User: The target is a PilT domain-containing protein from Alteromonadaceae: MYLLDTSVLSALRNPKEDDAKLVEWAAQQQVFNLYISSISVLELKLAILQKRKTNASEGEALNTWLQKQVLQGFKGRIVAFDGEMAEYCAALHVPNPKSERDAMIAATCIVNNMSLVTRNPSDYKHIKIHTINPWEA

The starting design is a 72-residue minibinder: LTQAEKNELQANQFLSTTILNFYAKQGLKLSDKIAAKMKRRLDEFLAFEDFDEEKKAEFEQAYDDFEAAAAQ

Here is the predicted structure of the unmutated complex.
Amino acid sequence: MYLLDTSVLSALRNPKEDDAKLVEWAAQQQVFNLYISSISVLELKLAILQKRKTNASEGEALNTWLQKQVLQGFKGRIVAFDGEMAEYCAALHVPNPKSERDAMIAATCIVNNMSLVTRNPSDYKHIKIHTINPWEA
Amino acid sequence: LTQAEKNELQANQFLSTTILNFYAKQGLKLSDKIAAKMKRRLDEFLAFEDFDEEKKAEFEQAYDDFEAAAAQ
Repeated sequence: MYLLDTSVLSALRNPKEDDAKLVEWAAQQQVFNLYISSISVLELKLAILQKRKTNASEGEALNTWLQKQVLQGFKGRIVAFDGEMAEYCAALHVPNPKSERDAMIAATCIVNNMSLVTRNPSDYKHIKIHTINPWEA
Repeated sequence: LTQAEKNELQANQFLSTTILNFYAKQGLKLSDKIAAKMKRRLDEFLAFEDFDEEKKAEFEQAYDDFEAAAAQ
């Protein structure tokens, strides 16, 4: 089971030439193995709301993509951040605090026995989770 | 279709459309196995009335664009 982070979702919306390895990796996957965090939904919606302030038409197109592609496509595979994940998340901050966002994502992976798919595996170098960087696979 | 089956087919539409459009745009070729998988996913998505006609058209157009690009 794979948890796709926000960077992966953003790239899959409109892949560029340097995303070719990501797209190749995705082409080999079974969809039922692909999950996203509710935190990624939060991050995408936040970025969309901010974009609407500077470019309303682009913000609306991004929101349509979020609603019709991401939320529909991952329905039943969006992992909510619950109390169990919160307990594991808290433990990751001891003895050394982590980024709050990164600890929540890592706790999600730990509780659900998932590998994290990310462009930025170095963000998790101090947390014992399995990471995959499809851009370097 | 159960709700779980609908969710899977919807996710197949999203990812397969993304992949096909990328390969068409880059002039890249999929293996015969992966191309056949994309065709089966398209045919399955088109077979049911459950899904948005706009989504069916997008998926069908992505497959047609991929085939046209592969022929060049």

How does it sit on the target?

Reply: Every structure and binding outcome here is computed, not measured. Binder helix 1 supplies most of the interface. Its N7 hydrogen-bonds to the backbone of target K75, A11 lies against target V31 and G73, and F14 meets target Q69 and F74. Further along, T18, I19, F22 and Y23 cover a nonpolar patch formed by target L12, P15, A20, V23 and A27. Binder helix 2 reaches target A27, and helix 3 reaches target K68 and Q69.

User: Is F51A in the binder likely to harm binding?

Reply: No, it is predicted to help, and this variant becomes the running best. Neither phenylalanine nor alanine at this loop position keeps contact with the target, so the contacts don't explain the gain.

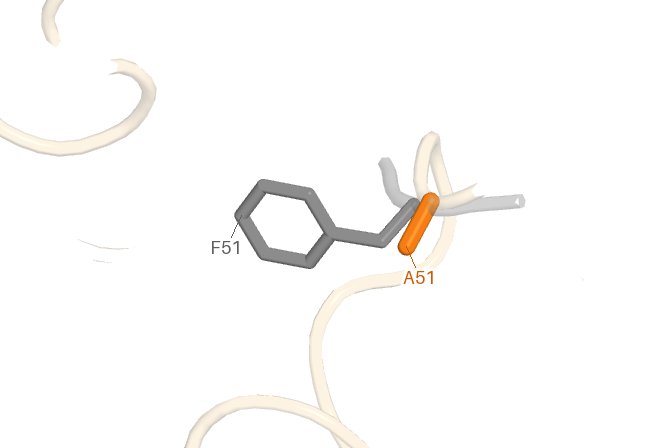
F51A, with the old side chain gray and the new one orange; target residues, blue in close-ups, are too distant to appear. Here and below, any dashes link polar atoms that lie close in one sampled model; only those that persist from model to model count as bonds in the text.

User: Does the I19S variant still hold onto the target as well?

Reply: No, it is predicted to hold on far less well. In helix 1, I19 rests against target V23, A26 and A27, whereas with serine the binder cannot be placed reliably. A small polar group probably leaves this hydrophobic patch uncovered.

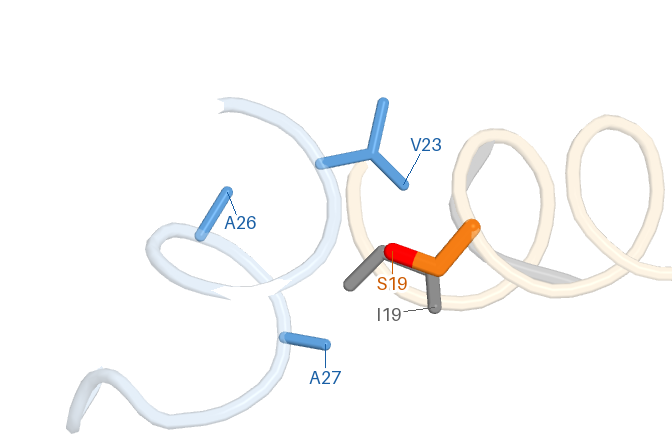
I19S beside target V23, A26 and A27.

User: Does F14H improve binding?

Reply: No, it makes predicted binding much worse. Histidine in helix 1 keeps target Q69 but loses target F74. Contacts with target L12 and K68 also go, while others form with target F32 and Q28. The smaller, more polar ring seems a poor partner for an aromatic neighbour.

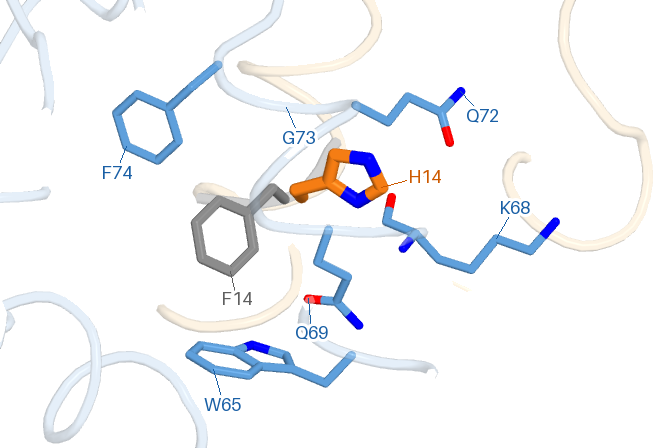
F14H among target residues including Q69 and F74.

User: Is N7R likely to be harmful?

Reply: Yes, a large loss is predicted. Arginine in helix 1 lies against target K75 and G76 but lacks asparagine's hydrogen bond to the K75 backbone. It may be too long to position its donor groups there.

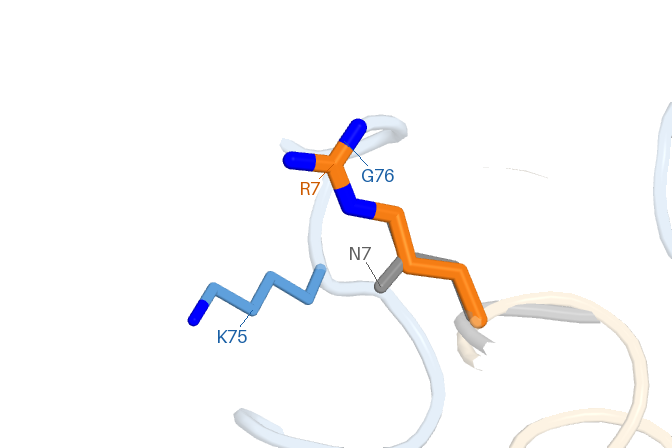
N7R beside target K75 and G76.

User: Does the Q3E variant hold on as well as the running best?

Reply: Yes, about as well in the prediction, so the running best stands. Both side chains, early in helix 1, only graze target K75, and the added negative charge forms no steady salt bridge.

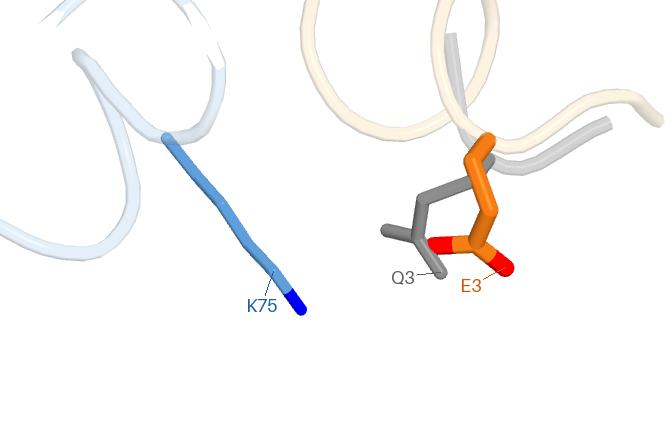
Q3E near target K75.

User: Does Q10G improve binding?

Reply: No, predicted binding is worse. Q10 brushes target Q72 and G73, and glycine brushes only G73. Beyond that small loss, glycine's flexibility may destabilize helix 1.

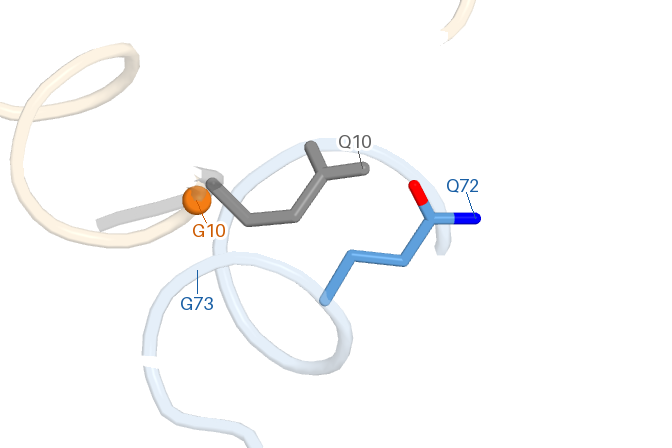
Q10G near target Q72 and G73.

User: Is Q10S likely to hurt?

Reply: Yes, it is predicted to be harmful. Serine keeps both light contacts, with target Q72 and G73, so these don't explain the loss. Like glycine, it favors helices less than glutamine does, which could account for both results.

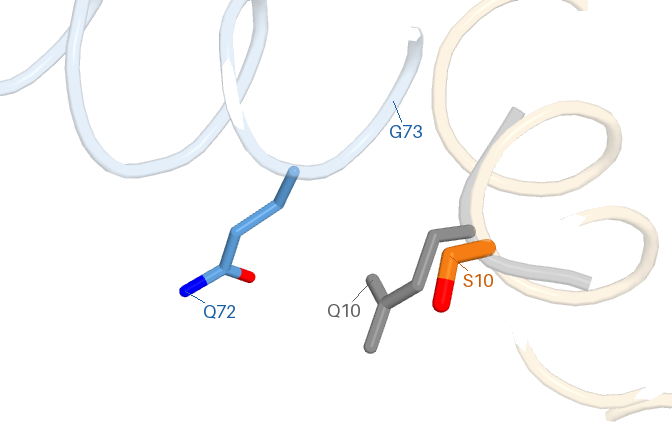
Q10S near target Q72 and G73.

User: Does the R41V variant keep as good a grip?

Reply: No, its modelled grip is weaker. From helix 2, R41 just reaches target Q29 and V31, while valine makes no lasting contact. It is probably too short to span the gap.

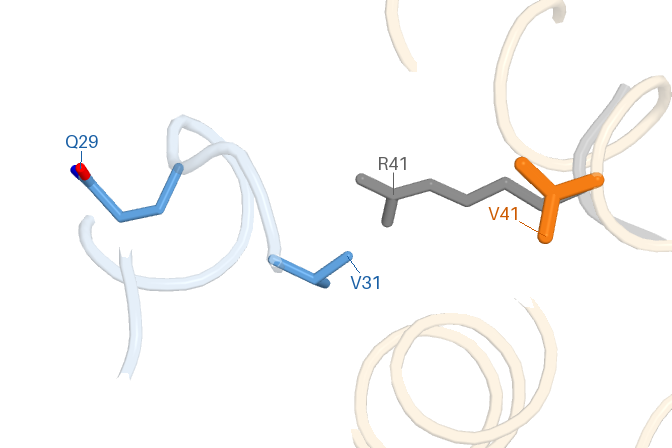
R41V with target Q29 and V31.

User: Does F66Y improve binding?

Reply: Yes, predicted binding improves, and F66Y joins F51A in the running best. The mutation adds a hydroxyl to a ring in helix 3. Neither ring steadily touches the target, so the contacts leave the benefit unexplained.

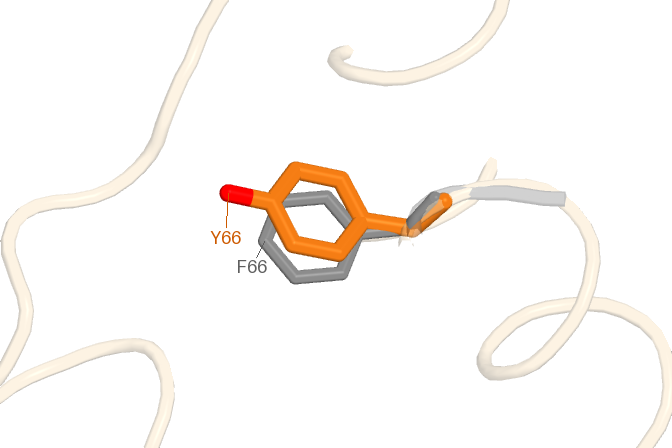
F66Y, with no target residue close enough to show.

User: Is K37R likely to be harmful?

Reply: No, it is predicted to be roughly neutral and is not kept. Both long, positive side chains hydrogen-bond from helix 2 to the backbone of target A27. Binder L15 loses contact with target V31, at no evident cost.

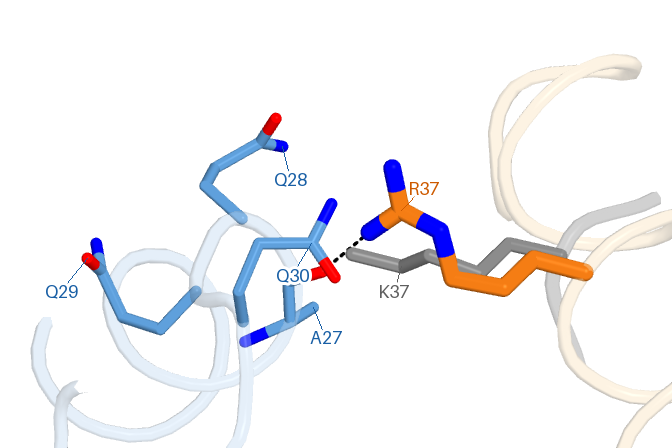
K37R beside target A27, Q28, Q29 and Q30.

User: Does the K55Q variant still hold on as well?

Reply: Yes, it is expected to hold about as well, and the running best keeps lysine. Glutamine in helix 3 retains the hydrogen bond to target Q72 but gives up the packing and backbone bond with target K68. New contacts may compensate: binder Q10 bonds to target Q72, and binder A11 meets target G73.

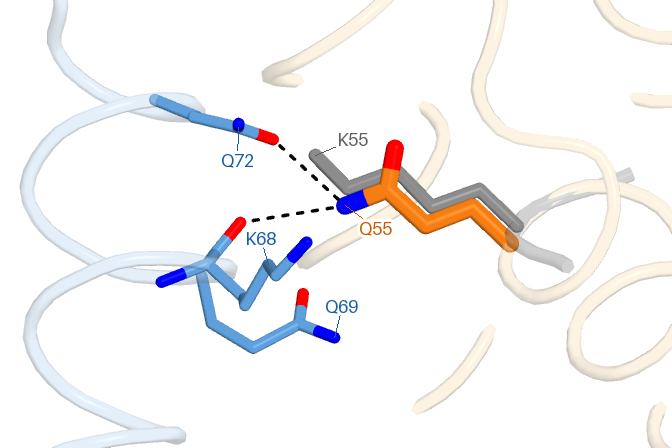
K55Q with target K68, Q69 and Q72.

User: Does N12L improve binding?

Reply: No, computed binding is far worse. Asparagine and leucine at this helix 1 position both sit against target V31. Leucine would seem a natural partner for valine, and the contacts don't account for the drop.

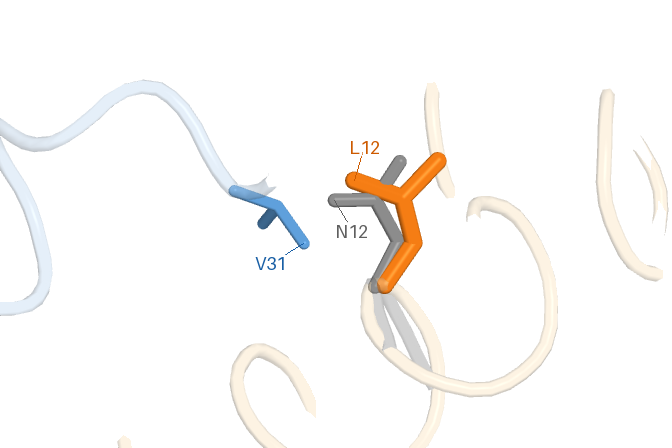
N12L beside target V31.

User: Is A11K likely to harm binding?

Reply: Yes, the predicted harm is severe. A11 in helix 1 nestles against target V31, and with lysine no dependable bound arrangement emerges. There is probably too little room for a long, charged side chain.

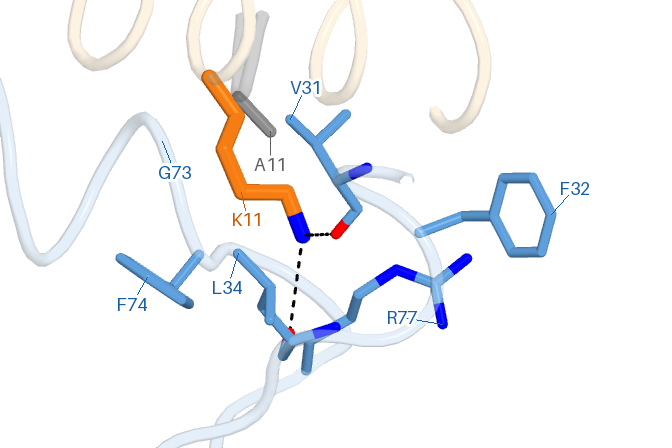
A11K among target V31, F32, L34, G73, F74 and R77.

User: Does the I19T variant hold on as well as the running best?

Reply: No, its predicted hold is much weaker. Threonine keeps target V23 but loses target A27, although binder A11 gains contact with target G73 and binder T18 bonds to the backbone of target L12. Together with I19S, this suggests the site needs hydrophobic bulk.

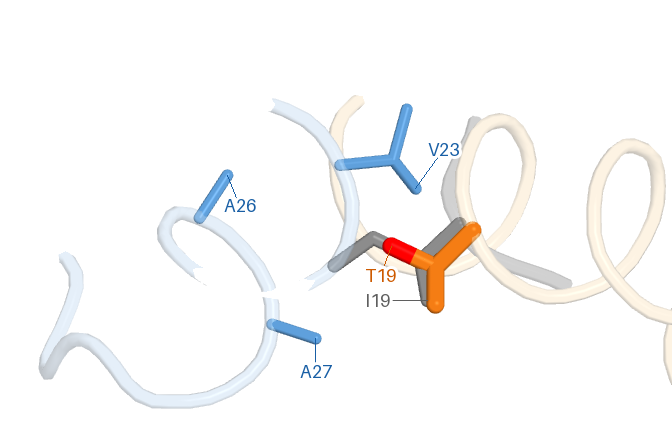
I19T beside target V23, A26 and A27.

User: Does F22H improve binding?

Reply: No, predicted binding falls sharply. F22 in helix 1 covers target P15, K16, A20 and V23, and histidine keeps all but K16. Binder F14 also loses target F74, while binder A11 and T18 make the same gains as with I19T. A polar ring likely suits this mostly nonpolar surface poorly.

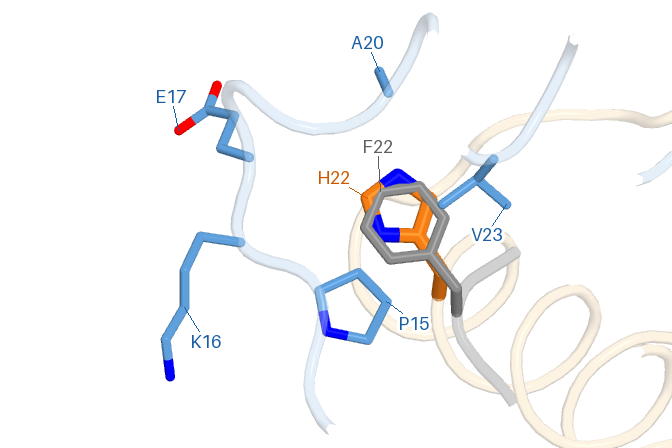
F22H with target P15, K16, E17, A20 and V23.

User: Is A11G likely to be harmful?

Reply: No, it is predicted to be beneficial and enters the running best. Alanine presses against target V31, whereas glycine lightly touches target V31, G73 and R77. Removing the methyl group may let helix 1 settle closer, which would fit the result with lysine.

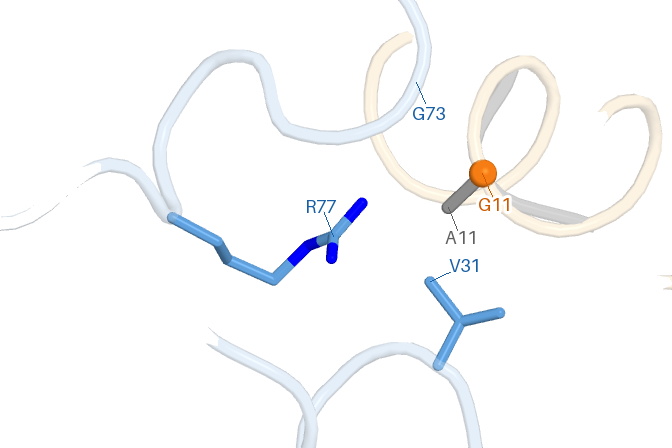
A11G near target V31, G73 and R77.

User: Does the E67M variant still hold on as well?

Reply: Yes, its computed hold is about the same, and the mutation is not carried forward. Neither charged glutamate nor nonpolar methionine at this helix 3 position stays in contact with the target.

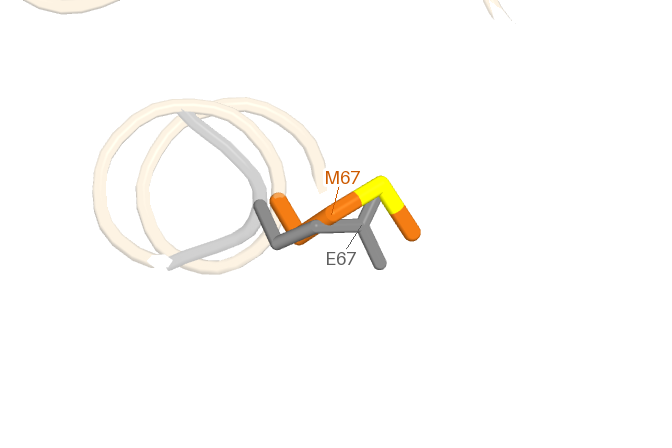
E67M, with no target residue near enough to draw.

User: Does N7V improve binding?

Reply: No, it makes predicted binding far worse. Valine still touches target K75, but its side chain cannot hydrogen-bond to that backbone. Arginine loses the same bond, which points to it as the reason asparagine is preferred.

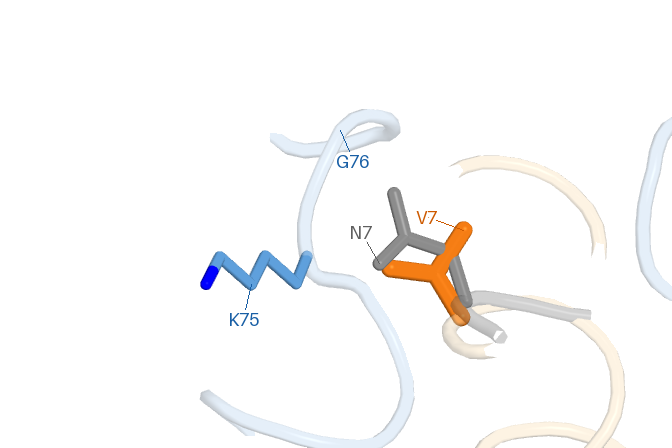
N7V beside target K75 and G76.

User: Which design is best overall?

Reply: The one carrying A11G, F51A and F66Y. It is predicted to bind far better than the start, with a confidently modelled interface. Its sequence is: LTQAEKNELQGNQFLSTTILNFYAKQGLKLSDKIAAKMKRRLDEFLAFEDADEEKKAEFEQAYDDYEAAAAQ

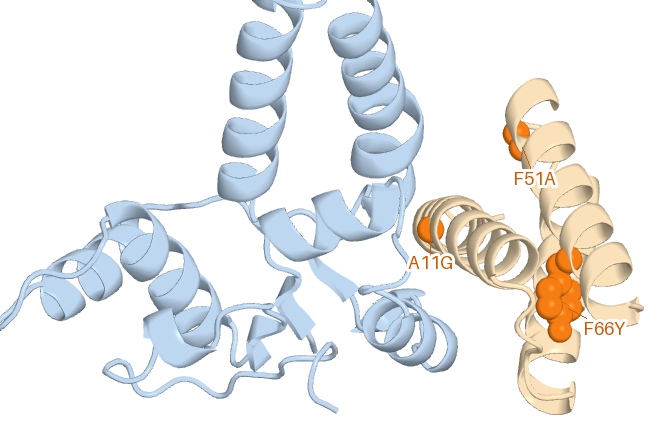
The final complex, with the target pale blue, the binder pale orange and side chains that differ from the start as orange spheres.

User: What does this target want from a binder?

Reply: The predictions favor an interface carried by helix 1, with large hydrophobic side chains at three positions: binder F14 against target F74, I19 against target V23 and A27, and F22 over target P15, A20 and V23. They also favor asparagine at binder position 7 for bonding to the target K75 backbone, and glycine at 11, where space appears tight. Binder Q10 and N12 are preferred to the replacements tried, for less clear reasons.

Around that core, long polar side chains reach the target's backbone: binder K37, R41 and K55 bond to target A27, Q29 and K68, respectively. Binder D52 adds a salt bridge to target K68. The binder tolerates arginine at 37 and glutamine at 55, and its A51 and Y66 are favored without steady target contact.

The predictions argue against smaller, more polar residues at binder positions 14, 19 and 22, losing the hydrogen bond at 7, glycine or serine at 10, lysine at 11, leucine at 12 and valine at 41.